# Antibody Fv designs against a WYL domain-containing protein

The target, a WYL domain-containing protein: MNGLIAAAIEQRRLLKLVYSAGSRIVEPHVYGRTSDSKELLRCYQLAGESASRHRAGWKLLRARDVAAIEVLDVRFEPRAGYKPGDPAIRQVFARV

The starting antibody Fv, numbered sequentially along each chain: VH: QVQLQQPGAELVMPGASVKLSCKASGYFSKNDQMHWVKQRPGEGLEWIGEIAVGKGVTNDNQKFKGKATLTVDKSSSTAYMQLSSLTSEDSAVYYCARRGGIIVSGFRVHYWGQGTSVTVSS VL: DIQMTQSPSSLSASLGGKVTITCKASQDLYGILAWYQHKPGKGPRLLIHYVSRLQPGIPSRFSGSGSGRDYSFSISNLEPVDIATYYCLQRFAALTFGAGTKLELK

Every structure and outcome here was predicted by a model, and none was measured in the laboratory.

## Heavy-chain loops and light-chain aromatics

The first candidate made the heavy-chain replacement G101L in CDR-H3, where the glycine only grazed target Ile69, Glu70 and Val71. In silico, its affinity was on par with the running best, the starting design. Leucine found no lasting contact, so its bulk apparently added nothing, and it was not kept.

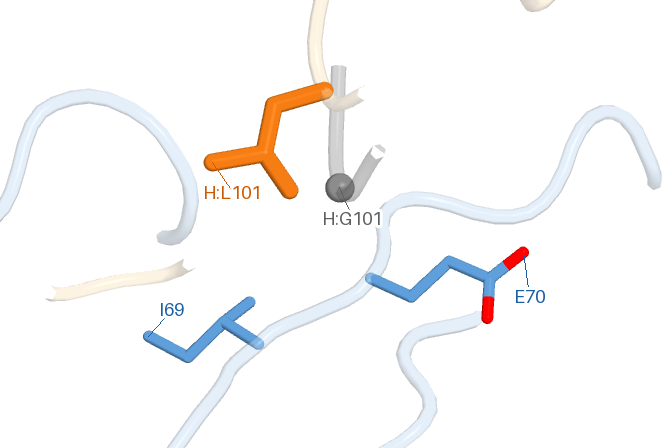
Heavy-chain G101L beside target Ile69 and Glu70, with the old side chain gray, the new one orange and target residues blue. Each close-up shows one of several predicted models, with close polar atoms joined by dashes; the discussion ignores those that don't recur across predictions.

Light-chain Y50L and F92Y came together. Tyr50 had rested on target Leu72, Asp73 and Val74 and hydrogen-bonded to the Asp73 backbone, while Phe92 lay against target Ile25, Leu46 and Ala47. Predicted affinity turned out far lower, and no reliable complex emerged. Losing the tyrosine's ring and hydroxyl could explain this, as could adding a hydroxyl at a nonpolar patch.

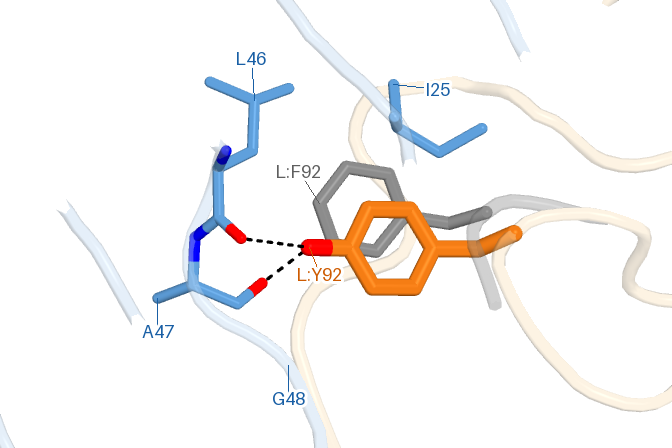
Light-chain F92Y with target Ile25, Leu46, Ala47 and Gly48.

Heavy-chain N31S and N59Q replaced peripheral asparagines, Asn31 brushing target Leu4 and Ile69, and Asn59 brushing target Gly22 and Ser23. Modelled binding held steady. Ser31 packed against Leu4, and Gln59 stayed marginal. The pose shifted, gaining light-chain packing on target Ile25 and Ala47 but losing the Ser20 contact and hydrogen bonds to the Arg64 and Asp73 backbones, a trade that seemed to cancel out.

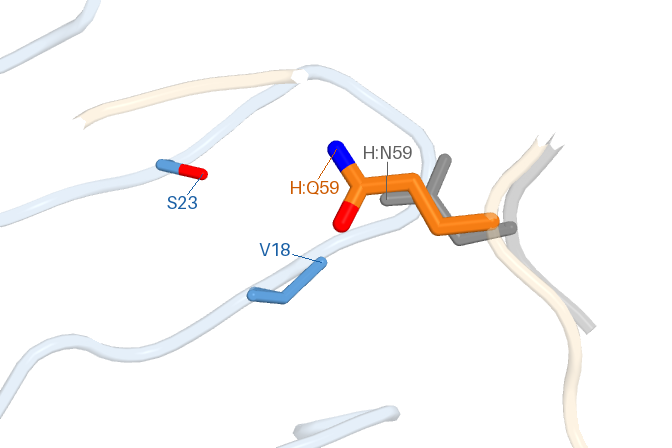
Heavy-chain N59Q near target Val18 and Ser23, with the old binder laid onto the new pose.

The same lightly engaged asparagines then became heavy-chain N31V and N59T. This candidate was predicted to bind far less strongly than the running best and could not be placed with confidence. Both new residues branch at the beta carbon, which may have strained the local backbone, but the slight original contacts did not explain the drop.

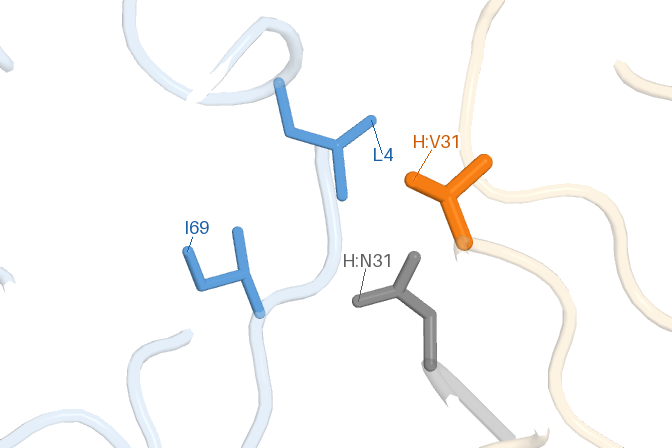
Heavy-chain N31V near target Leu4 and Ile69.

## Around target Glu70 and the neighboring backbone

Heavy-chain R99N removed an arginine that formed a salt bridge with target Glu70. In silico, affinity matched the running best. Asn99 hydrogen-bonded to Glu70 instead, and heavy-chain Asn31 gained packing on target Ile69. A neutral donor probably sufficed because heavy-chain Arg108 and light-chain Arg91 also paired with that carboxylate. Arg99 stayed.

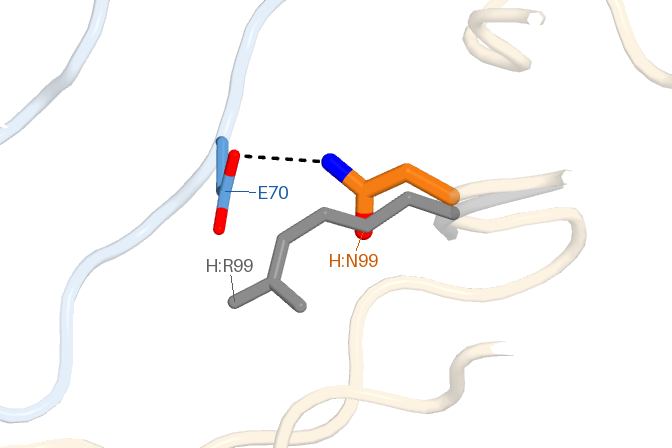
Heavy-chain R99N with target Glu70.

Heavy-chain G101V was paired with light-chain I32F. Gly101 sat loosely by target Ile69 to Val71, and Ile32 skimmed target Leu14, Ile25, Leu72 and Val74. Computed affinity turned out much lower, with no dependable pose. Since leucine had been tolerated at 101, bulk alone there was an unlikely cause; valine's branching or crowding by the phenylalanine was more plausible.

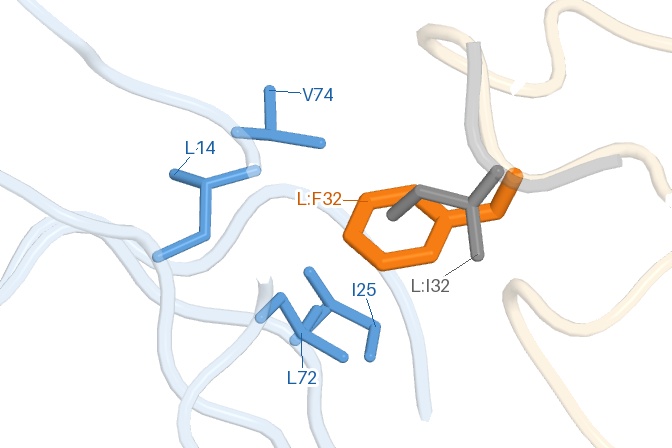
Light-chain I32F among target Leu14, Ile25, Leu72 and Val74, with the variant laid onto the earlier design's pose.

Heavy-chain K55G and G101R changed the same glycine along with a lysine that hydrogen-bonded to the backbones of target Arg64 and Val66 and lay against Ala67. Predicted binding deteriorated sharply, and the complex became uncertain. Glycine could not supply the lysine's reach or its donor group, and Arg101 added charge to an already arginine-rich loop. Either could have been responsible.

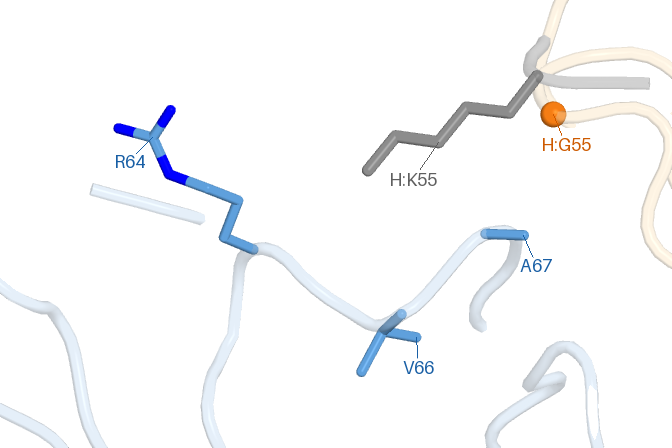
Heavy-chain K55G with target Arg64, Val66 and Ala67.

## The light-chain rim and the target's Lys16 strand

Light-chain Y30V shortened a CDR-L1 tyrosine that packed against target Leu46. The candidate was predicted to bind more strongly and became the running best. Val30 made only glancing contact with target Leu14 and Val74, so new packing hardly explained the gain. Removing the ring may have let the rest of the interface seat better.

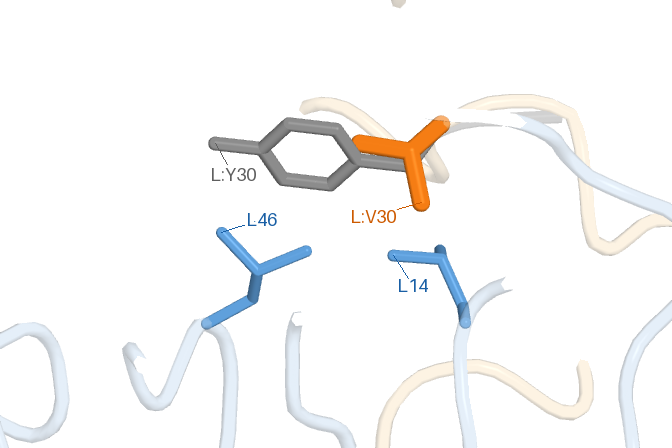
Light-chain Y30V with target Leu14 and Leu46.

On that background came light-chain R53K and F92L. Arg53 had packed against and formed a salt bridge with target Asp73, and Phe92 covered target Ile25, Leu46 and Ala47. In silico, affinity improved over the running best, and both replacements were carried forward. Lys53 preserved the salt bridge, while Leu92 kept Ile25 and Ala47 and released Leu46. Each retained the essential chemistry in a smaller side chain, though their contributions could not be separated.

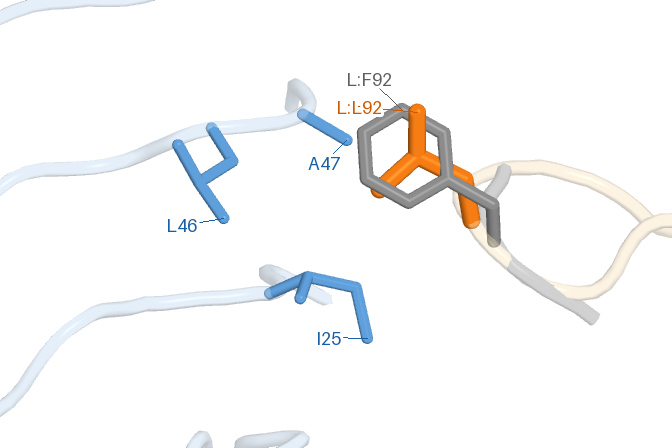
Light-chain F92L with target Ile25, Leu46 and Ala47.

The next candidate combined heavy-chain G101S with light-chain L92F. Gly101 by now shared a backbone hydrogen bond with target Val71, and Leu92 rested on target Ile25 and Ala47. Predicted affinity turned out essentially unchanged. Ser101 held no stable contact, and Phe92 covered Leu46 and Ala47. This hinted that leucine alone had not driven the previous gain, although the serine clouded the comparison. Neither was kept.

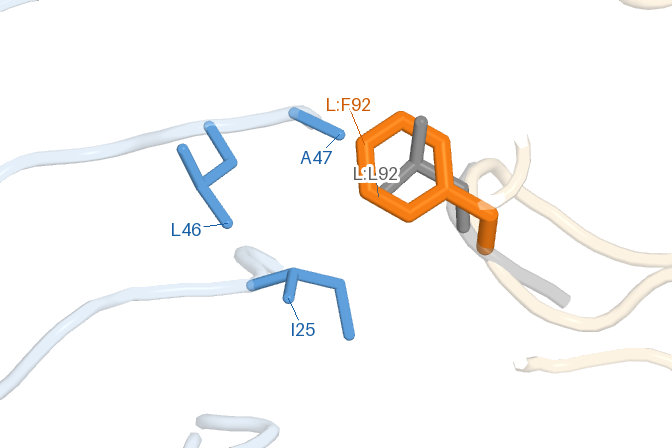
Light-chain L92F with target Ile25, Leu46 and Ala47.

Heavy-chain Q33L replaced a glutamine then hydrogen-bonded to target Lys16, and light-chain Q55A trimmed one with no persistent target contact. Modelled binding improved, and the pair entered the running best. Leu33 packed on target Val18, while Ala55 remained out of contact. Covering a nonpolar strand residue plausibly outweighed the lost hydrogen bond, but an indirect effect of Ala55 could not be excluded.

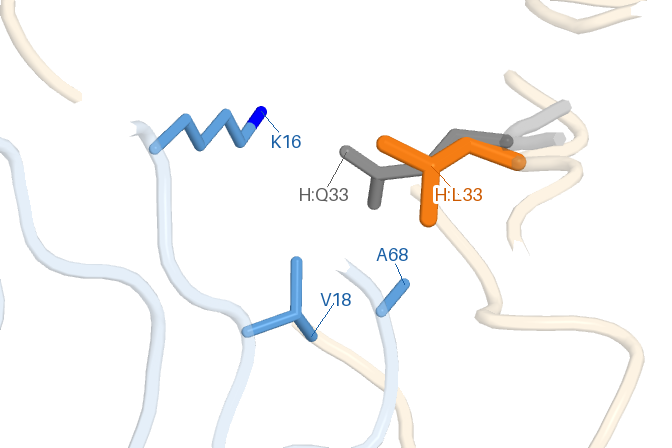
Heavy-chain Q33L with target Lys16, Val18 and Ala68.

## The charged center and its flanks

Heavy-chain E50D and R108Y altered two charged residues. Glu50 had formed a salt bridge with target Lys16 and a hydrogen bond with Ser23. Arg108 had lain against target Glu70, paired with its charge and hydrogen-bonded to the Val71 backbone. The candidate was predicted to bind far less strongly than the running best. Asp50 lost its partners, presumably for lack of reach, and Tyr108 kept only the packing. Polar contacts gained and lost elsewhere did not evidently compensate.

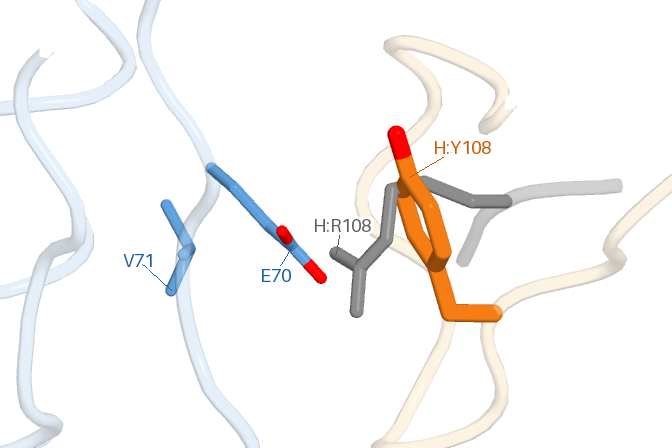
Heavy-chain R108Y with target Glu70 and Val71.

Heavy-chain S105G changed a serine that made no regular target contact, and light-chain L92A cut back the leucine on target Ile25 and Ala47. In silico, affinity was level with the running best, which was retained. Gly105 stayed clear of the target, and Ala92 only skimmed the patch. Heavy-chain Glu50 lost its Lys16 and Ser23 bonds, but light-chain Ile32 gained packing on target Ile25 and Leu72, and heavy-chain Asn59 hydrogen-bonded to the target Tyr19 backbone, possibly offsetting the losses.

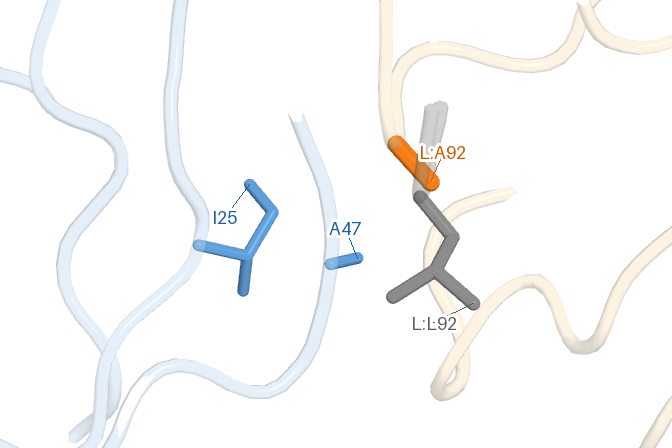
Light-chain L92A with target Ile25 and Ala47.

Light-chain R91E reversed the charge of an arginine that formed a salt bridge with target Glu70 but also sat near the positive Lys16. Computed affinity turned out about the same, so Arg91 remained. Glu91 merely brushed target Ile25, and heavy-chain Arg99 lost its packing on Glu70. Relief of the repulsion may have balanced the lost attraction.

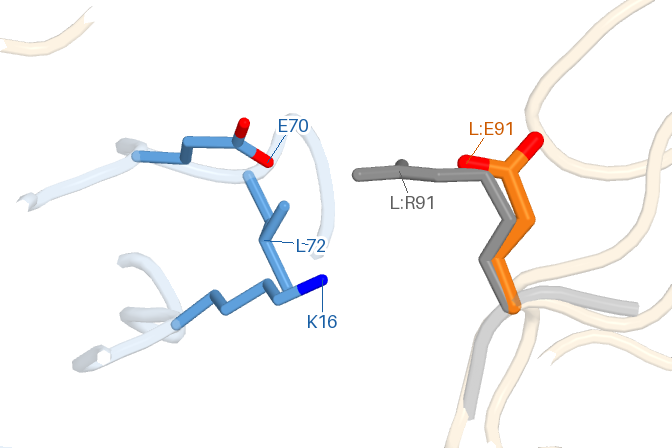
Light-chain R91E with target Lys16, Glu70 and Leu72.

Heavy-chain N31Y was combined with E50D. Asn31 now hydrogen-bonded to the target Ile69 backbone, and Glu50 held target Lys16 and Ser23. Predicted binding deteriorated versus the running best. Tyr31 packed on target Asn2, Leu4, Ala68 and Ile69 and hydrogen-bonded to Asn2 and, through its backbone, to Ile69, yet Asp50 again lost its partners. The shortened acid was the likelier culprit, although it was never tried alone.

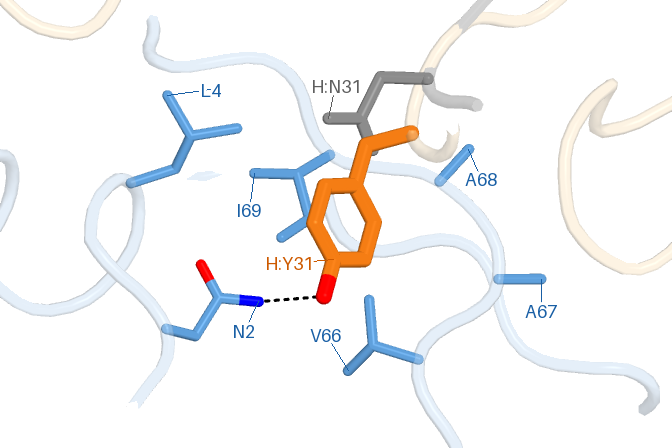
Heavy-chain N31Y with target Asn2, Leu4, Ala68 and Ile69.

Light-chain R91Y put an aromatic ring in place of the arginine between target Lys16 and Glu70. This candidate was predicted to bind much less strongly. Tyr91 established no lasting target contact, though heavy-chain Ile103 gained packing on target Val71. Because glutamate had been tolerated, the missing salt bridge was not explanation enough; a rigid ring may have fitted poorly where flexible, charged side chains could adjust.

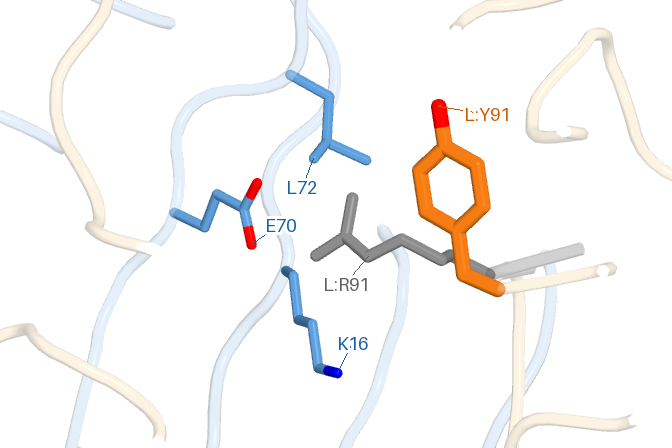
Light-chain R91Y with target Lys16, Glu70 and Leu72.

Heavy-chain N31L and V57S replaced the asparagine bonded to the target Ile69 backbone and a valine packed against target Ser20 and Ala67. In silico, affinity declined steeply relative to the running best. Leu31 contacted Ala68 without the hydrogen bond, Ser57 scarcely reached the valine's partners, and heavy-chain Glu50 lost its bond to target Ser23. Both replacements may have loosened this flank.

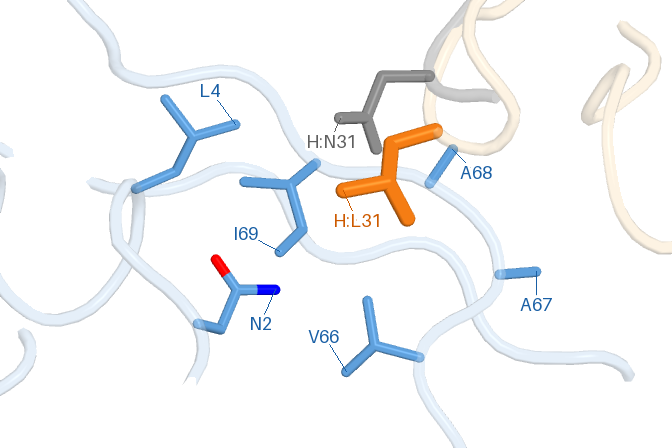
Heavy-chain N31L with target Leu4, Ala67, Ala68 and Ile69.

## What this target wants from a binder

The best design carried heavy-chain Q33L and light-chain Y30V, R53K, Q55A and F92L. It was predicted to bind far better than the start, with a confidently modelled interface.

Its sequence: VH: QVQLQQPGAELVMPGASVKLSCKASGYFSKNDLMHWVKQRPGEGLEWIGEIAVGKGVTNDNQKFKGKATLTVDKSSSTAYMQLSSLTSEDSAVYYCARRGGIIVSGFRVHYWGQGTSVTVSS VL: DIQMTQSPSSLSASLGGKVTITCKASQDLVGILAWYQHKPGKGPRLLIHYVSKLAPGIPSRFSGSGSGRDYSFSISNLEPVDIATYYCLQRLAALTFGAGTKLELK

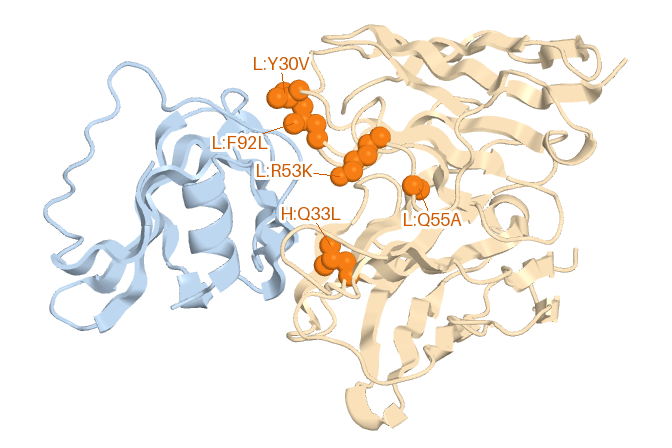
The whole final complex, with the target pale blue, the binder pale orange and side chains that differ from the start as orange spheres.

The predictions favored a charged center with modest nonpolar side chains around it. Target Glu70 was met by heavy-chain Arg99 and Arg108 and light-chain Arg91. Arg99 and Arg91 could each be exchanged for a suitable polar residue, whereas Arg108 was lost only in a much poorer candidate. Target Lys16 and Ser23 appeared to suit the full reach of heavy-chain Glu50, and target Asp73 a positive residue at light-chain 53.

The target's exposed backbone took hydrogen bonds from heavy-chain Asn31, Lys55 and Arg108 and from light-chain Tyr50, whose ring also covered Leu72 to Val74. Elsewhere the models favored aliphatic residues: heavy-chain Leu33 on target Val18, heavy-chain Ala52 and Val57 on Ala67, and valine over tyrosine at light-chain 30. Light-chain 92 appeared to accept nonpolar residues of various sizes.

The clearest thing to avoid was tyrosine at light-chain 91. The predictions also weighed against aspartate at heavy-chain 50, valine or leucine at heavy-chain 31, phenylalanine at light-chain 32, and giving up heavy-chain Lys55, Val57 or light-chain Tyr50, though all of that evidence came from paired replacements. No side chain tried at heavy-chain 101 brought a predicted gain.